The target is a multi-ubiquitin domain-containing protein from Bacillales, possibly a single domain of it. Its site combines strands, a helical stretch and neighbouring loops, and the binder is a nanobody of 126 residues.

Target sequence: MQEEKKEHQVQIYLNSRPRIVDKEKLSFRDVIVLYYGSYDENPNVAYTVSHKRNEHTPSVSMVDGDEVQVKEGMMFSVSKTDKS

Starting binder: QVQLVESGGGLVQAGGSLRLSCAASGNISKFFNAGWYRQTPGSQRELVATILNGKVVKAGNTNYVDSVKGRFTISGDNAKNTVYLQMSSLKPEDTAVYYCNLEILPGGGGPPEDYWGQGTQVTVSS

Predicted complex (target, then binder):
Amino acid sequence: MQEEKKEHQVQIYLNSRPRIVDKEKLSFRDVIVLYYGSYDENPNVAYTVSHKRNEHTPSVSMVDGDEVQVKEGMMFSVSKTDKS
Amino acid sequence: QVQLVESGGGLVQAGGSLRLSCAASGNISKFFNAGWYRQTPGSQRELVATILNGKVVKAGNTNYVDSVKGRFTISGDNAKNTVYLQMSSLKPEDTAVYYCNLEILPGGGGPPEDYWGQGTQVTVSS
């Protein structure tokens, strides 16, 4: 019996870059790690993460601890700011 | 100031194998992502495979489009500043120009720098 693919391979956009993801959900930290390669625990670093289903829908902000269901073509924005 | 040169394309019969190489000049030890894309005439360039999380030579965060899973492998060789795409069980629908891409992420959170090669043709005959 061939099992149906259980991995949700979808293409998303992260800061306008196409990315293939295998996860059903992405957390706030998952998005940051996907873009920056790691999560900086330094309290002087602040991350901004948002997502939208497509270019015509409103952005939804995420905070640490949030997760979002991944859908084909979702657009994520991520940035970080250092305290100066 | 990173320049990329793809090589290793060519004509191959269906079922055959090719290894594409993407040699980078300049300093690629920075935190970055690598990918392979392909394009046929009249179509948009499509993503094929990626290595994420800032190290070309690690295979830990590799992802593939479903049409190539199990047949293609992306990898890197830090000593040679080179990213590879090993292609096996090639099909006529794999015929395309293949491009490599490197993304360099600045430490301060600015936009990434993209570097693209000129492309290498892969032609798979039936």

Every structure and binding effect described here is computed, not measured. Numbering runs sequentially along each chain and follows no antibody scheme.

At the start, the binder's framework lies against target Pro18, Arg19 and Ile20. In its third binding loop, CDR3, Glu103 and Asp114 form salt bridges with target Arg19 and Arg17 respectively. Each candidate edits the running best, initially this starting binder.

## Candidate 1

How do arginine in place of Leu52, proline in place of Val57 and glutamate in place of Asp114 together affect binding?

Prediction: Negatively. Beforehand, binder Leu52 rests on target Arg19, Asp114 pairs with target Arg17, and Val57 has no lasting partner. The candidate cannot be placed reliably, and no single edit can be blamed. The starting binder stays.

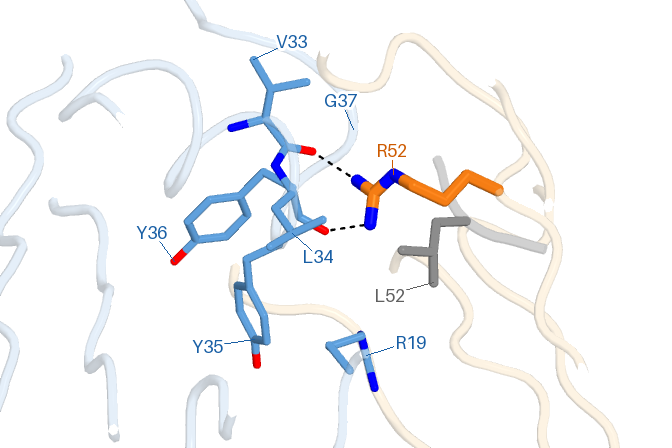
Arginine in place of Leu52 near target Arg19, Leu34 and Tyr35, with the old side chain gray, the new one orange and target residues blue. Here and below, any dashes link polar atoms that lie close in one sampled model; the text follows the consensus of the predictions, so the two can differ.

## Candidate 2

How does proline in place of Val57 rate on its own?

Prediction: Probably harmful. This CDR2 valine has no stable contact to lose, yet the candidate's placement is uncertain. Proline restricts the backbone and may disturb the loop. The edit is set aside.

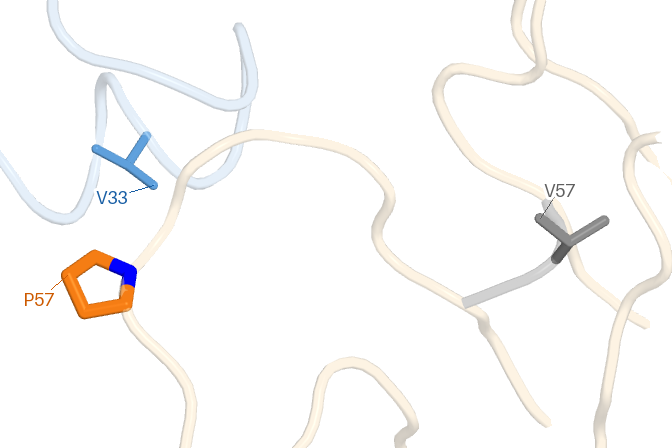
Proline in place of Val57, overlaid near target Val33.

## Candidate 3

What do proline in place of Val57, glycine in place of Lys58 and glutamate in place of Asp114 do to affinity?

Prediction: They raise it, and all three enter the running best. Previously without stable contacts, positions 57 and 58 now graze target Lys23, with Pro57 also near target Asp30 and Gly58 near target Asp22. Glu114 only brushes target Arg17, giving up the salt bridge.

Nearby, binder Val56 gains hydrophobic packing on target Val33 and Leu34, and binder Ala59 settles against target Lys23. A flexible glycine beside proline may let CDR2 turn toward the helix, though the edits' contributions are not separated.

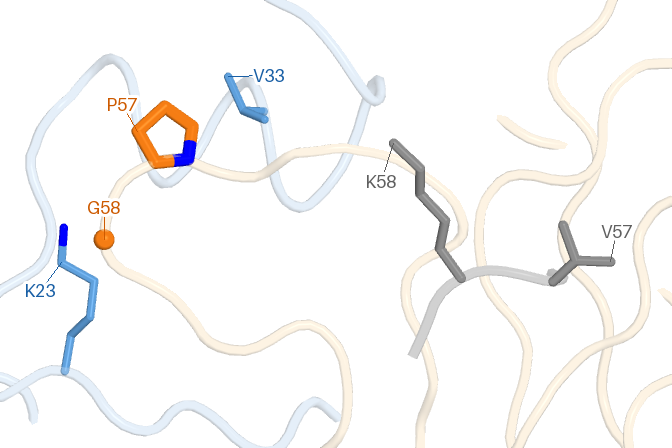
Proline in place of Val57 and glycine in place of Lys58, overlaid near target Lys23 and Val33.

## Candidate 4

Does arginine in place of Thr50 strengthen, weaken or preserve binding?

Prediction: It weakens it greatly, by this estimate. The CDR2 threonine lightly touches target Ile20, whereas arginine leaves no dependable pose. A long, charged side chain may fit poorly beside that hydrophobic residue. Thr50 stays.

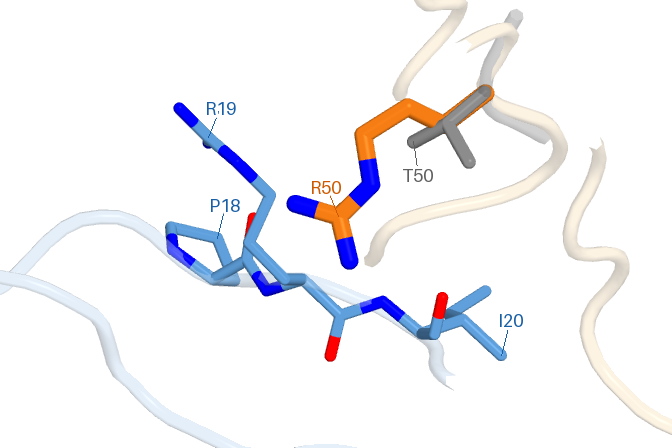
Arginine in place of Thr50, overlaid near target Pro18, Arg19 and Ile20.

## Candidate 5

Is glycine in place of Thr50 favourable or unfavourable for binding?

Prediction: Strongly unfavourable. Removing the side chain that grazes target Ile20 also leaves the placement unresolved. Since both enlargement and removal fare badly, threonine's compact, branched shape may support the local structure. It is retained.

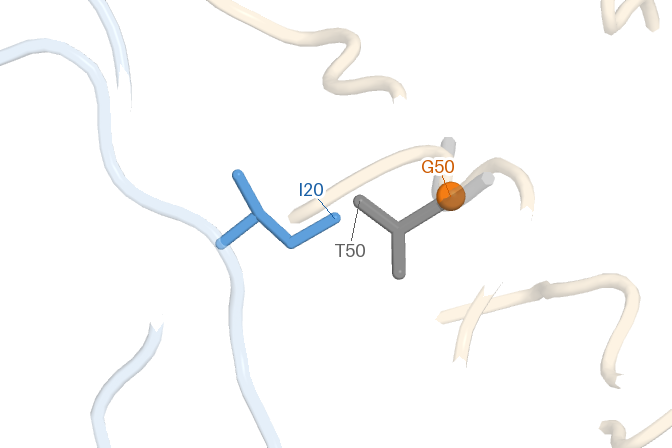
Glycine in place of Thr50, overlaid near target Ile20.

## Candidate 6

Tryptophan in place of Val56, threonine in place of Gly58 and valine in place of Pro112: gain, loss or wash?

Prediction: A large loss. In the running best, Val56 lies against target Val33 and Leu34, and Gly58 skims target Asp22 and Lys23. Binder Pro112 rests on target Tyr35 and makes a backbone hydrogen bond to target Arg17. No trustworthy pose remains. Added bulk or altered backbone shape could be responsible, and all three edits are dropped.

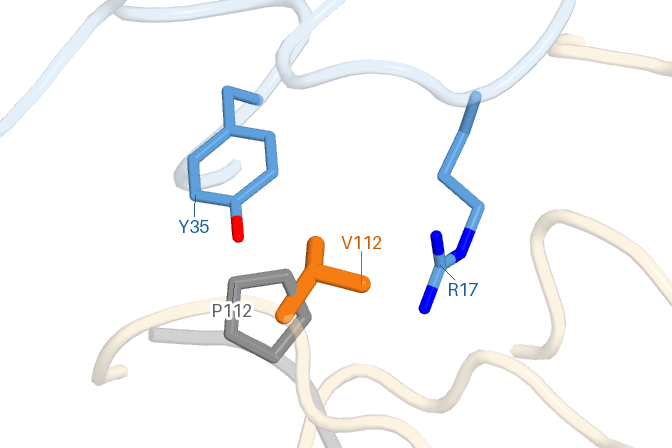
Valine in place of Pro112, near target Arg17 and Tyr35.

## Candidate 7

How would you describe the impact of serine in place of Ala59?

Prediction: Negative. Alanine sits against target Lys23, but with serine the binder adopts a different pose and this position has no persistent contact. A methyl group may suit lysine's hydrocarbon stem better than a polar side chain does. Ala59 stays.

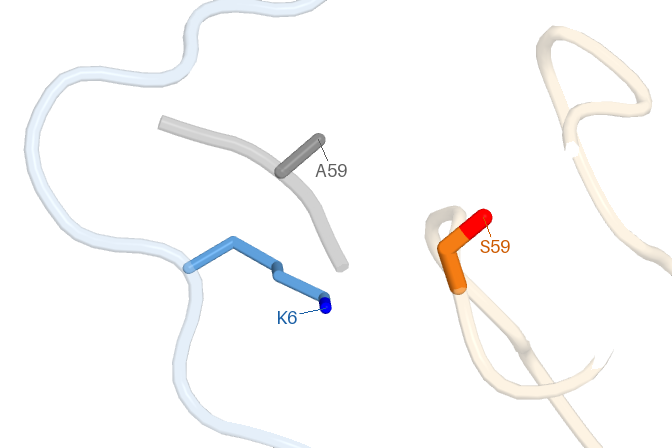
Serine in place of Ala59, overlaid near target Lys6.

## Candidate 8

How would you rate arginine in place of Leu105, tyrosine in place of Gly109 and tyrosine in place of Pro111?

Prediction: Very harmful. Binder Leu105 and Pro111 lie against target Tyr36 and Tyr35 respectively, while Gly109 makes a backbone hydrogen bond to target Lys80. The edited binder finds no clear position. Three larger side chains may crowd CDR3, and none is kept.

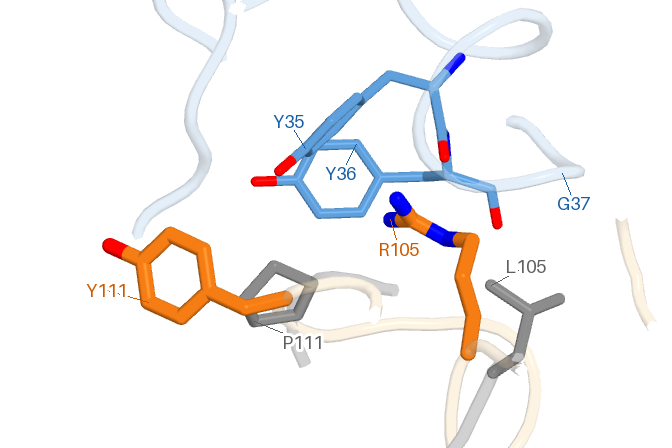
Tyrosine in place of Pro111 and arginine in place of Leu105, overlaid near target Tyr35, Tyr36 and Gly37.

## Candidate 9

What does leucine in place of Pro111 do to affinity?

Prediction: It reduces it sharply. Proline's compact ring lies against target Tyr35, while the leucine candidate has no reliable placement. Hydrophobicity alone seems insufficient, and leucine may be too large. Pro111 stays.

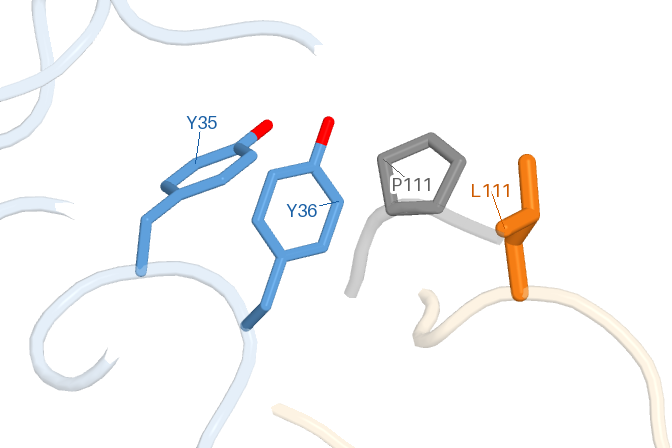
Leucine in place of Pro111, overlaid near target Tyr35 and Tyr36.

## Candidate 10

By your best estimate, does serine in place of Gly58 strengthen, weaken or preserve binding?

Prediction: It weakens it greatly. Glycine's faint contacts with target Asp22 and Lys23 hardly explain why serine leaves the pose undetermined. The loop may need backbone angles that glycine adopts most easily. Gly58 is retained.

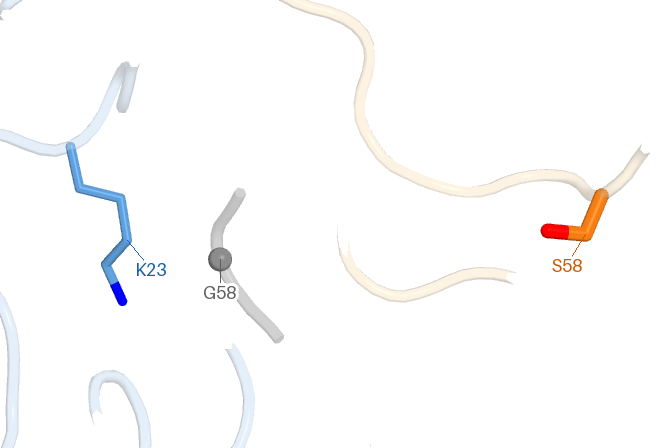
Serine in place of Gly58, overlaid near target Lys23.

## Candidate 11

Is isoleucine in place of Pro112 favourable or unfavourable?

Prediction: Highly unfavourable. Proline meets target Tyr35 with its ring and target Arg17 through a backbone hydrogen bond, but isoleucine yields no convincing complex. Proline's rigidity may align both interactions, and it stays.

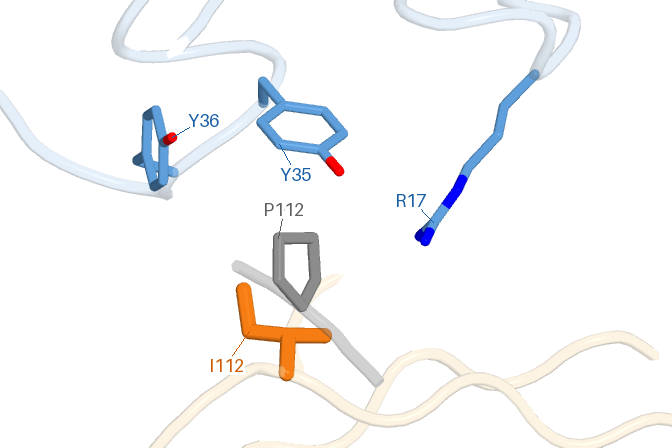
Isoleucine in place of Pro112, overlaid near target Arg17, Tyr35 and Tyr36.

## Candidate 12

Tyrosine in place of Asn33, phenylalanine in place of Val56 and glycine in place of Pro112: gain, loss or wash?

Prediction: A heavy loss. Beforehand, binder Asn33 brushes target Arg19, Val56 meets target Val33 and Leu34, and Pro112 engages target Arg17 and Tyr35. Afterwards the binder cannot be confidently positioned. The aromatic rings may crowd the interface, or glycine may loosen CDR3. None of the edits is kept.

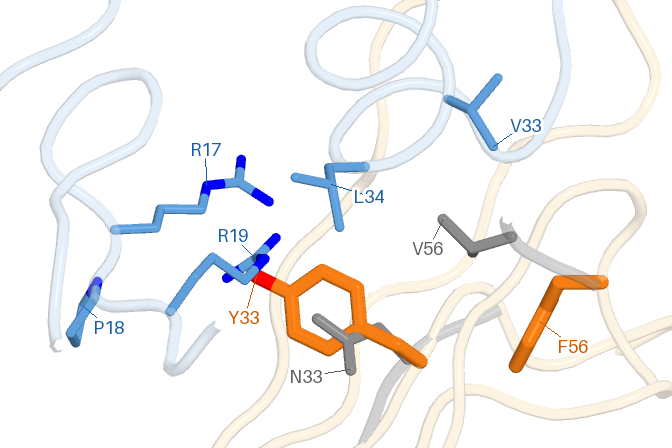
Phenylalanine in place of Val56 and tyrosine in place of Asn33, overlaid near target Arg19, Val33 and Leu34.

## Candidate 13

What is the impact of alanine in place of Pro111?

Prediction: Negligible, most likely. Alanine preserves the packing against target Tyr35, although binder Leu105 no longer rests on target Tyr36. Set beside the leucine result, this suggests that small size matters more here than the ring. The running best keeps Pro111.

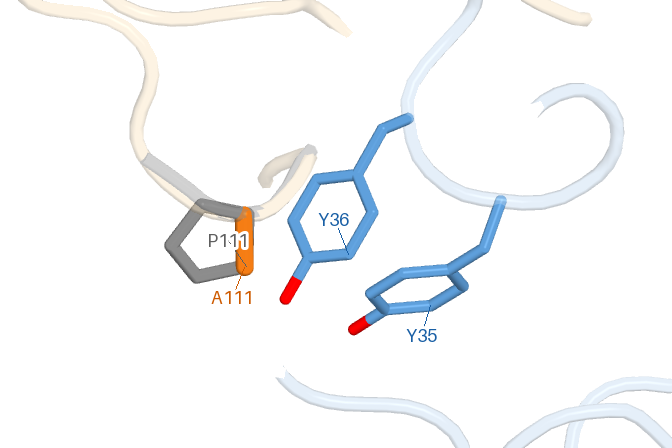
Alanine in place of Pro111, near target Tyr35 and Tyr36.

## Candidate 14

How does arginine in place of Leu52 rate on its own?

Prediction: Beneficial, and it joins the running best. Both side chains only graze target Leu34. Binder Val56 loses its packing on target Val33, Ala59 its packing on target Lys23, and Gly60 its backbone hydrogen bond to target Asp22, so the contacts do not explain the gain. Candidate 1 includes the same edit on a different background, a reminder that a losing combination does not condemn each member.

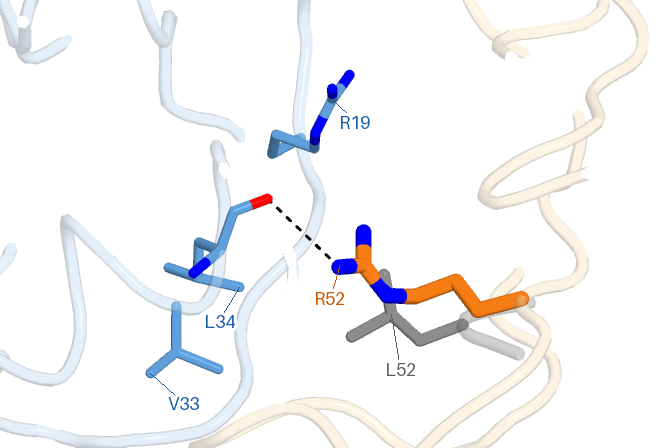
Arginine in place of Leu52, near target Arg19, Val33 and Leu34.

## Candidate 15

What does leucine in place of Pro57 do to affinity?

Prediction: It reduces it. In the running best, proline now presses against target Asp30 and Val33. Leucine holds no lasting contact, and new packing of binder Leu47 on target Arg19 apparently fails to compensate. With glycine beside it, proline may shape the turn toward the helix. Pro57 stays.

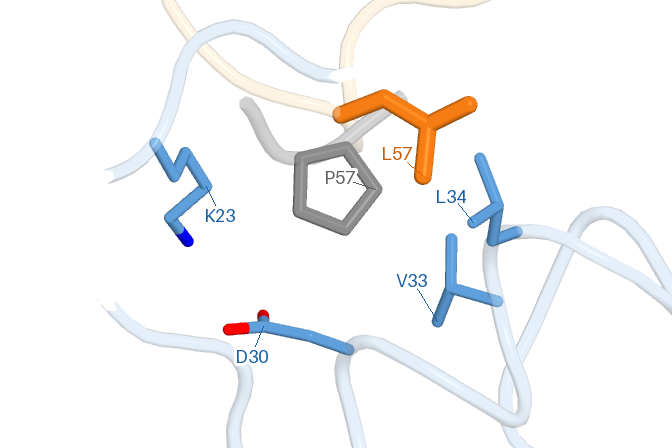
Leucine in place of Pro57, near target Lys23, Asp30 and Val33.

## Candidate 16

Does threonine in place of Phe32 strengthen, weaken or preserve binding?

Prediction: It strengthens it, by this estimate, and is carried forward. The CDR1 phenylalanine covers target Tyr35, Tyr36 and Gly37, while threonine keeps only the last two. However, binder Asn33, Arg52 and Val56 gain packing on target Arg19, Leu34 and Asp30 respectively. The smaller side chain may let both loops settle closer.

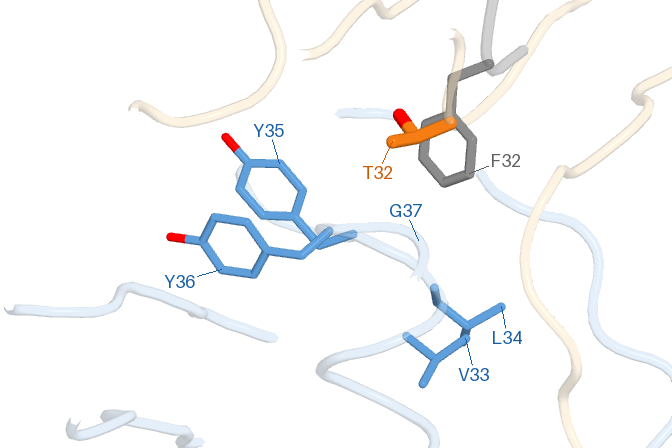
Threonine in place of Phe32, near target Tyr35, Tyr36 and Gly37.

## Candidate 17

Threonine in place of Gly109: gain, loss or wash?

Prediction: A wash. Glycine now only skims target Lys80, whereas threonine lies against target Lys80 and Asp82. Meanwhile, binder Lys69 loses its salt bridge with target Glu7, which may offset the added contact. Gly109 stays.

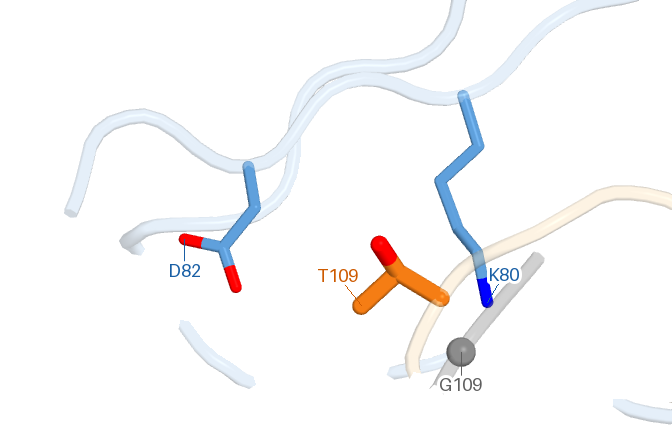
Threonine in place of Gly109, near target Lys80 and Asp82.

## What this target wants

The overall best is candidate 16, with a confidently modelled interface and far better predicted binding than the start. It carries threonine in place of Phe32, arginine in place of Leu52, proline in place of Val57, glycine in place of Lys58 and glutamate in place of Asp114.

Final binder: QVQLVESGGGLVQAGGSLRLSCAASGNISKFTNAGWYRQTPGSQRELVATIRNGKVPGAGNTNYVDSVKGRFTISGDNAKNTVYLQMSSLKPEDTAVYYCNLEILPGGGGPPEEYWGQGTQVTVSS

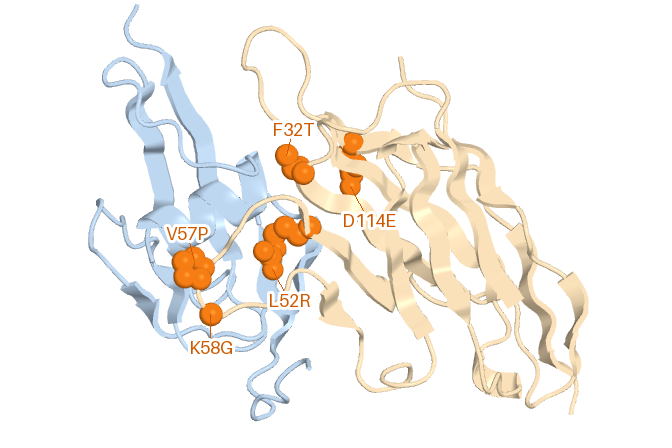
The whole final complex, with the target pale blue, the binder pale orange and side chains that differ from the start as orange spheres.

Along the target's strands and loops, the modelled interface rests largely on positions no candidate varies. Binder Tyr37 and Leu47 cover target Pro18, with Leu47 also on target Ile20, and binder Glu103 forms salt bridges with target Arg17 and Arg19. Binder Gly60 and Asn63 hydrogen-bond to target Asp22, while binder Tyr64 and Lys69 do so to target Gln9. Lys69 also pairs with target Glu7.

Around the target's helix, the predictions favour mostly compact binder side chains. In CDR2 they favour Val56 against target Asp30, Val33 and Leu34, followed by Pro57 and Gly58 as a pair, then Ala59 against target Lys23. Arg52 beside target Leu34 is the longer exception. Near the target's tyrosines, they favour threonine at binder position 32, proline or alanine at 111, and proline at 112, whose backbone also holds target Arg17.

In the binder, the predictions argue against arginine or glycine at 50, leucine at 57 or 111, serine at 58 or 59, and isoleucine at 112. Aromatic residues at 56 are also suspect, although they appear only alongside other edits.